# Fitting a nanobody to the helices of ribonuclease H

A surface crowded with charges is content in water, and a binder has to repay every water molecule it displaces. That is the problem posed by this helical site on a ribonuclease H from leotiomyceta, where glutamates, aspartates and lysines mingle with a few leucines and a tyrosine.

The target: MVYSMRIYVDGACRHNGKPWAKGVSACVIKNRNSGYKGWTRLLPLNPRPTNQRTEIDAIILALEQALQRYEELNGYPSLDVLIHSDSRYAVNCMEDWVYKWSSNGWLNTRGEEVVNRDIIQKASGLDDELKELGSVSYVWIPREENGEADGLCNERLDKEEREEREQENNRYTSDDSDDYYY

The starting nanobody: EVQLVESGGGVVQPGGSLRLSCAASGFDISVFSLYWYRQAAGIERELIASIGILGRTKYADSVKGRFTISRDNSENTMYLQMNSLRAEDTGLYYCVKKEYRRGRRGEREKDFHWGQGTLVTVSS

Co-folded model of the target and the binder:
Amino acid sequence: MVYSMRIYVDGACRHNGKPWAKGVSACVIKNRNSGYKGWTRLLPLNPRPTNQRTEIDAIILALEQALQRYEELNGYPSLDVLIHSDSRYAVNCMEDWVYKWSSNGWLNTRGEEVVNRDIIQKASGLDDELKELGSVSYVWIPREENGEADGLCNERLDKEEREEREQENNRYTSDDSDDYYY
Amino acid sequence: EVQLVESGGGVVQPGGSLRLSCAASGFDISVFSLYWYRQAAGIERELIASIGILGRTKYADSVKGRFTISRDNSENTMYLQMNSLRAEDTGLYYCVKKEYRRGRRGEREKDFHWGQGTLVTVSS
């Protein structure tokens, strides 16, 4: 018995390179009955979010949701998980580069620790755990084929910015000063 | 250097309790699944409990309901709470980290890192 999961992931980072960068990851699981479920998550502020980190966190989110879904299934089926990403970086990390890094102690060609090791190694650990339950594969797709996950990222970031603006306005007491346009 | 150090073993009467600890160094346990194995005299090592990265636990039938595996990522330590101990629980208890790599043809290969073990003796 095989249970198939088709998952689409995306990451987004606003104000990349700034101390106030905001990162979000999203995943969408499409089921055979043409419905879907989506999740989003903000990245921590430290380490500072980057576009690359959001794409890896999106894979982590997908792997977490796949493991949770497995625990809801009866009969202990074998899994067949296919994760779609529009990040060649993220796909290369998961399908190729972790293979080398796990064997060499997580060192790049300069002999230094692999950039983003912390988050990539977490993704790799979850991938290993899920592969005890079946197969997991990663495929690159063009951005225009990833609209649902991209949309969730943008919706979450828009919500967070709206809430921050509202919170900033609420800090000021009523007076004639016009601080809110900061 | 990767190290796994078990502690908390000892002599206990049937029905008693022990809590084993596995202190890890040289790696971050939060990105690995972790395992307890035991070995009674003359018998092959037996997987008795596992805990996943998200906290999913699995137990051998022989210990279900009596043993509880847990992890504290902030202390880089895994635990095994053993209750209602029986004589057949006597043995060396090991904590284990599995490392997975992909073989040349895409197959998964396991590599195990074992602690030295802590002895649990259940006797009246």

All structures and outcomes here come from computational prediction, not measurement. Each variant is compared with the working design, the best so far. Swaps are always in the binder, and numbering runs sequentially along each chain.

## 1. R101H and G103L

In the binder's CDR3 loop, R101 grazes target Y99, S102 and S103, while G103 has no stable contact. If this pair is tested, it should come out level with the working design. H101 brushes target S102 and L103 brushes Y99. Gains elsewhere may offset a lost salt bridge between binder R56 and target E129. Neither swap is kept.

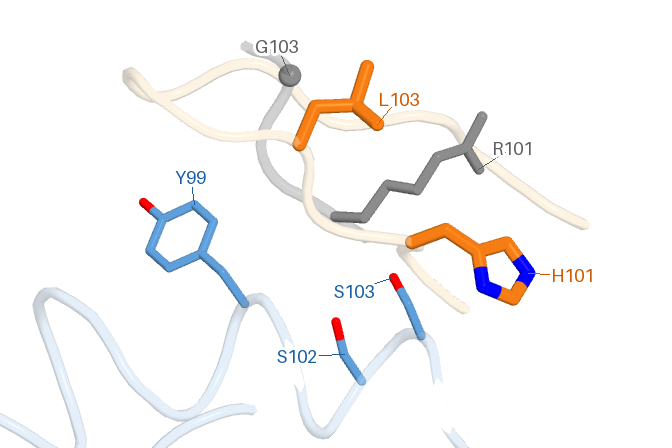
R101H and G103L near target Y99, S102 and S103, with old side chains gray, new ones orange and target residues blue. Throughout, dashed lines are the polar contacts of just the one model drawn; some don't hold up in repeat predictions, and the text doesn't count them.

## 2. R105G and R108Y

Also in CDR3, R105 has no regular partner, and R108 rests against target K131. This variant may well bind less tightly than the working design, by prediction, and is dropped. No reliable pose emerges to explain why.

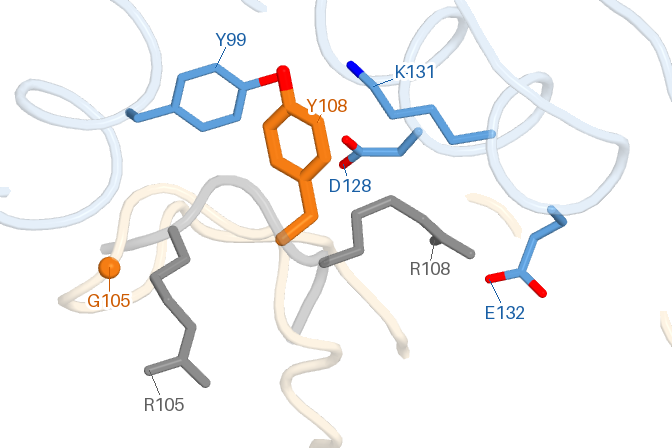
R108Y and R105G with target Y99, D128, K131 and E132.

## 3. G103E

This swap puts an acid in place of a glycine with no lasting contact. Checked in silico, it looks like a downgrade, so glycine stays. The pose is uncertain, but leucine was tolerated here alongside R101H, suggesting that negative charge near an acidic surface is the trouble.

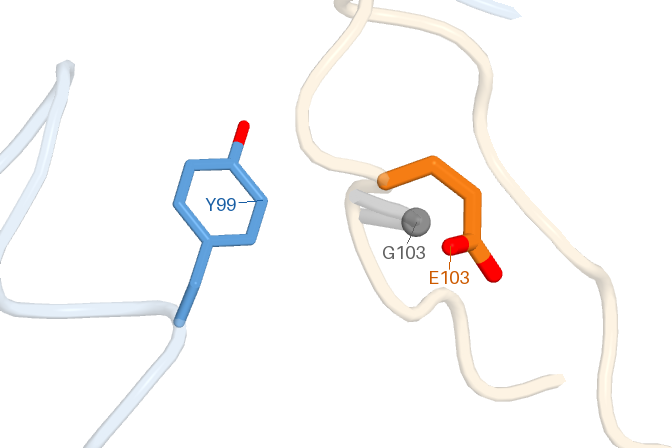
G103E with target Y99.

## 4. F32V and R108H

F32, in CDR1, just reaches target Q121, and R108 lies against K131. If tested, the pair should come out far behind the working design, and it is discarded. With no dependable pose, blame is hard to assign, though F32's ring may support its loop.

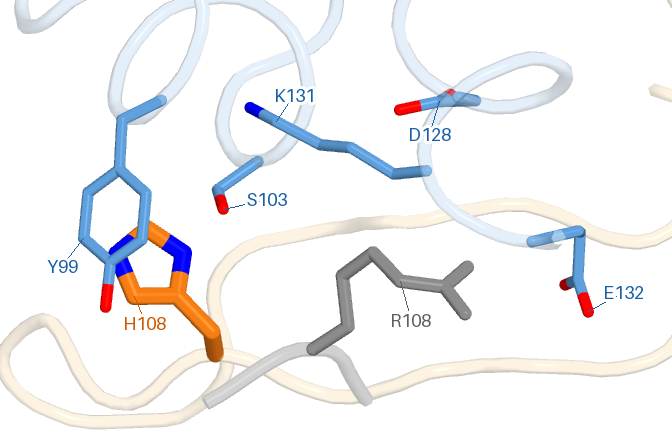
R108H, laid onto the earlier design's pose, with target Y99, S103, D128, K131 and E132.

## 5. I53L and R101I

I53, in CDR2, covers target G125 and L126 and hydrogen-bonds through its backbone to E129. R101 only skims the surface around target S102. Taken together, these swaps are predicted to tighten binding, and both enter the working design.

L53 keeps the same contacts, while I101 settles onto target S102. Binder R102 gains backbone hydrogen bonds to target Y99 and S103, and binder Y100 replaces R108 against target K131. A compact, branched residue at 101 may seat CDR3 better, though either swap could be responsible.

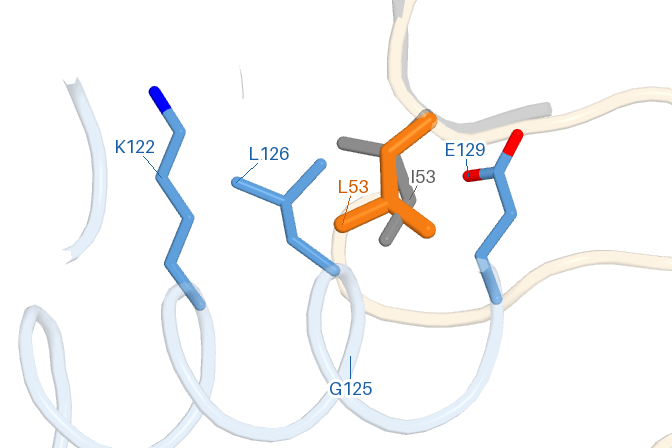
I53L with target K122, G125, L126 and E129.

## 6. E99Q

Binder E99, in CDR3, lightly touches target S102 and D128. In silico, this swap looks like an upgrade, and it is carried forward. Q99 touches both just as lightly, while target S103 gains contact with binder I101 and loses its bond to R102. Removing a negative charge near D128 probably eases repulsion while preserving shape.

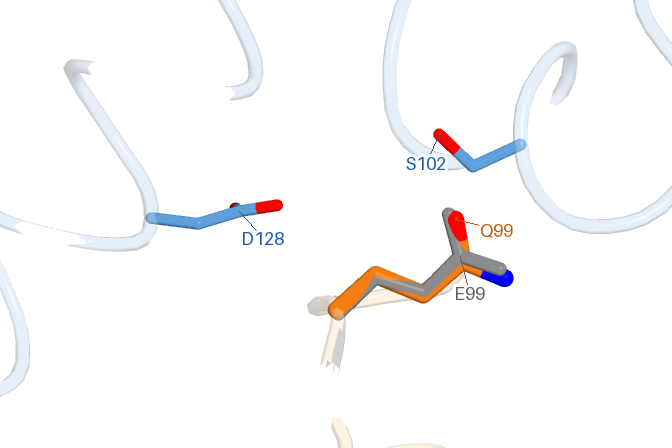
E99Q with target S102 and D128.

## 7. F112L

F112, late in CDR3, makes no consistent target contact. If F112L is tested, it should finish level with the working design. Leucine also stays clear of the target, which probably explains the tie, although binder Y100 adds a backbone hydrogen bond to target D128. F112 remains.

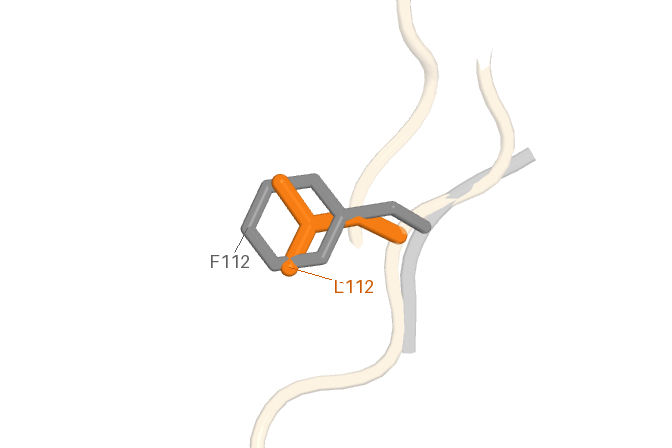
F112L, with no target residue close enough to draw.

## 8. L53I and I101L

L53 sits on target G125 and L126, and I101 on S102 and S103. As modelled, this variant may well bind far less tightly, and it is set aside. I53 preserves the contacts, while L101 reaches only S102. So small a change hardly explains the drop, but with size and greasiness unchanged, branching likely matters at one or both positions.

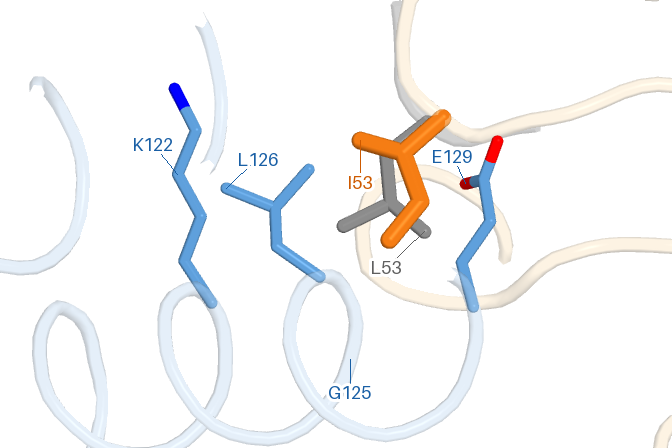
L53I with target K122, G125, L126 and E129.

## 9. Q99K

Binder Q99 sits at the fringe of target S102 and D128. Checked computationally, lysine looks like a step down, so Q99 stays. Yet K99 presses against both, hydrogen-bonds to target S124 and forms a salt bridge with D128. These gains may not repay the cost of stripping water from a charge, which would fit neutral glutamine beating both glutamate and lysine.

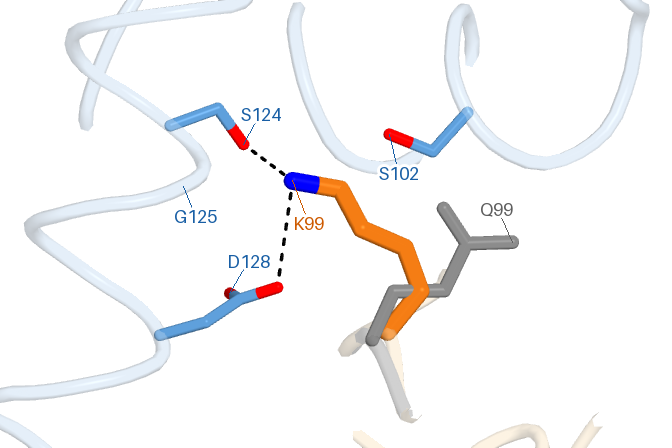
Q99K with target S102, S124, G125 and D128.

## 10. S33L and R104P

S33, in CDR1, hydrogen-bonds to target E129, while R104, in CDR3, has no settled contact. If tested, this pair should come out ahead, and it joins the working design.

L33 now lies against E129, P104 stays off the target, and binder K110 loses its salt bridge to target E132. Leucine may cover the carbon stem of E129, or proline may stiffen CDR3. The two effects cannot be separated.

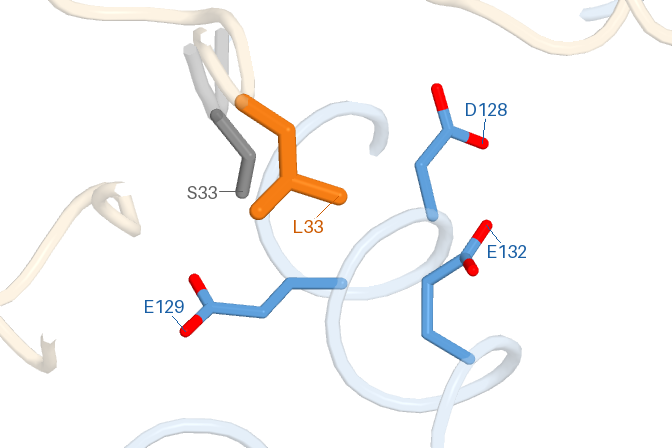
S33L with target D128, E129 and E132.

## 11. R105S and R108H

R105 still lacks a partner. R108 now forms a salt bridge with target E95 and leans on Y99, close to the like charge of K131. This variant is expected to bind about as tightly as the working design, and is not adopted. H108 retains only Y99, so lost attraction and relieved repulsion may cancel.

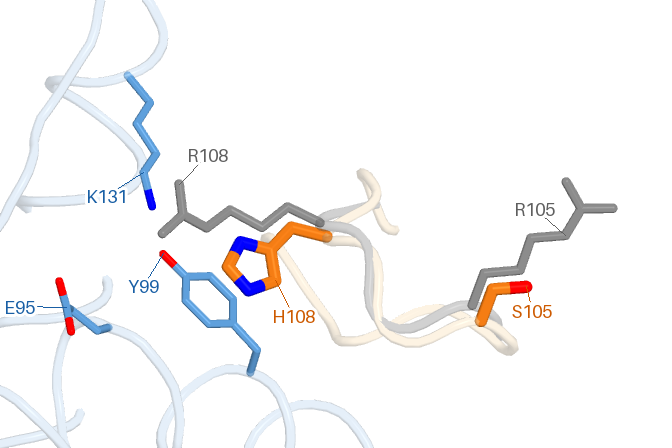
R108H and R105S with target E95, Y99 and K131.

## 12. V31T and G52K

V31, in CDR1, nestles against target Q121 and K122, and G52, in CDR2, grazes E129. In silico, the pair looks like a major downgrade and is rejected. There is no trustworthy pose to inspect. Lysine may not fit where glycine did, or threonine's hydroxyl may spoil a nonpolar contact.

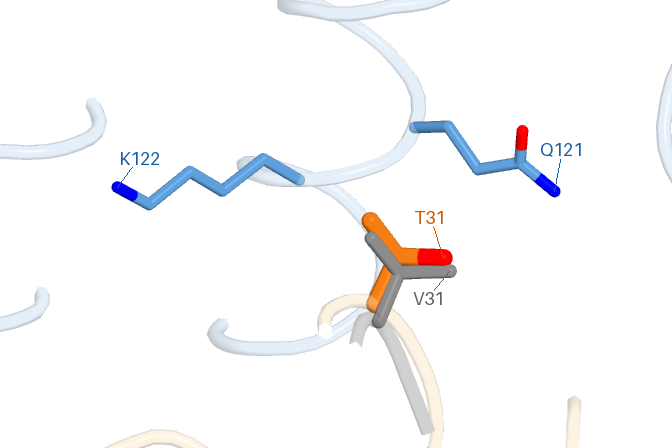
V31T with target Q121 and K122.

## 13. F32L and R56K

F32 brushes target Q121, and R56, in CDR2, forms a salt bridge with E71. If tested, this variant should fall far behind, so neither swap is kept. K56 preserves the bridge, and L32 loses only a marginal touch, so the contacts explain little. Both variants that replace F32 fare badly, hinting at a structural role, but each includes a second swap.

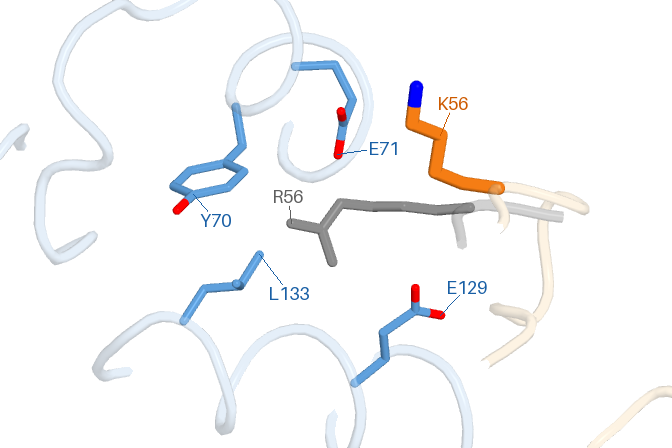
R56K with target Y70, E71, E129 and L133.

## 14. I101R and R102K

I101 rests on target S102 and S103. Binder R102 grips target D96 with a salt bridge and a hydrogen bond, and lies against Y99, bonding backbone to backbone. Together, the swaps may well weaken predicted binding, and they are dropped.

R101 merely skims target Y99 and S103. K102 keeps the bridge and packing but loses both hydrogen bonds. Charge alone seems insufficient to seat this loop.

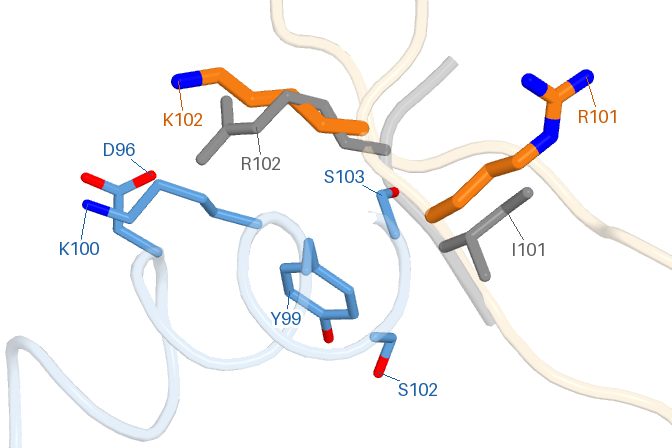
R102K and I101R with target D96, Y99, K100, S102 and S103.

## 15. L54Y and R102S

L54, in CDR2, tucks against target E64, L67 and L126, while R102 holds D96 and Y99. Checked in silico, this looks like a large downgrade, and the working design stands.

Y54 hydrogen-bonds to target E64 and K122 but leaves L67, and the new serine only grazes S103. Binder L33 and I101 lose their packing as binder Y35 meets target E132, suggesting that the whole interface shifts.

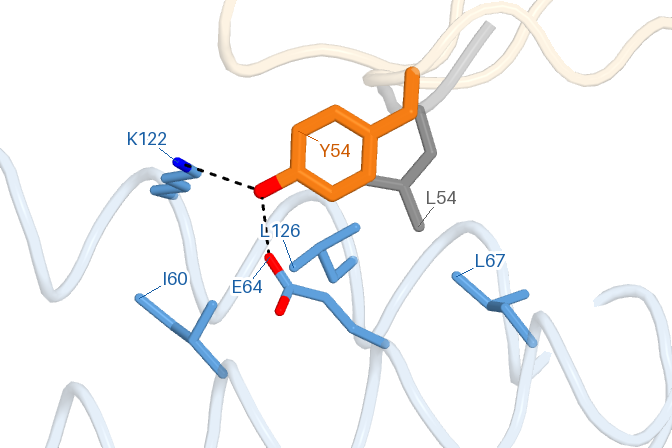
L54Y with target I60, E64, L67, K122 and L126.

## What this target wants

The best design comes from variant 10 and carries S33L, I53L, E99Q, R101I and R104P: EVQLVESGGGVVQPGGSLRLSCAASGFDISVFLLYWYRQAAGIERELIASIGLLGRTKYADSVKGRFTISRDNSENTMYLQMNSLRAEDTGLYYCVKKQYIRGPRGEREKDFHWGQGTLVTVSS

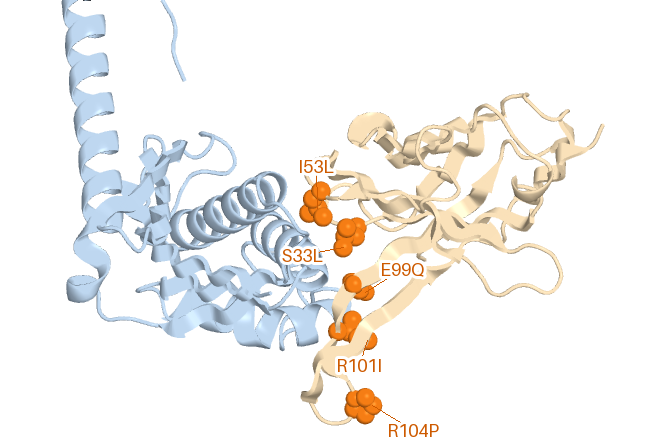
The final complex, with the target pale blue, the binder pale orange and side chains changed from the start as orange spheres.

Its predicted binding is far better than the starting design's, though the modelled interface is only moderately certain.

The predictions favor aliphatic side chains across much of the binder's contact surface: V31 on target Q121 and K122, L33 on E129, L53 and L54 around L126, and I101 on S102 and S103. Around these, they favor long basic residues paired with acids: binder R56 with target E71, K98 with E132, and R102 with D96. Binder Y100 adds an aromatic ring against target Y99 and D128 and a hydrogen bond to E132, while the bridge from binder R108 to target E95 appears dispensable.

They also favor neutral glutamine over either charge at binder position 99, and disfavor an acid at 103. Paired swaps suggest, less firmly, that it is best to avoid shrinking F32, enlarging G52 or L54, or replacing R102. Even exchanging leucine and isoleucine can be costly in these models, and an extra salt bridge does not guarantee a gain.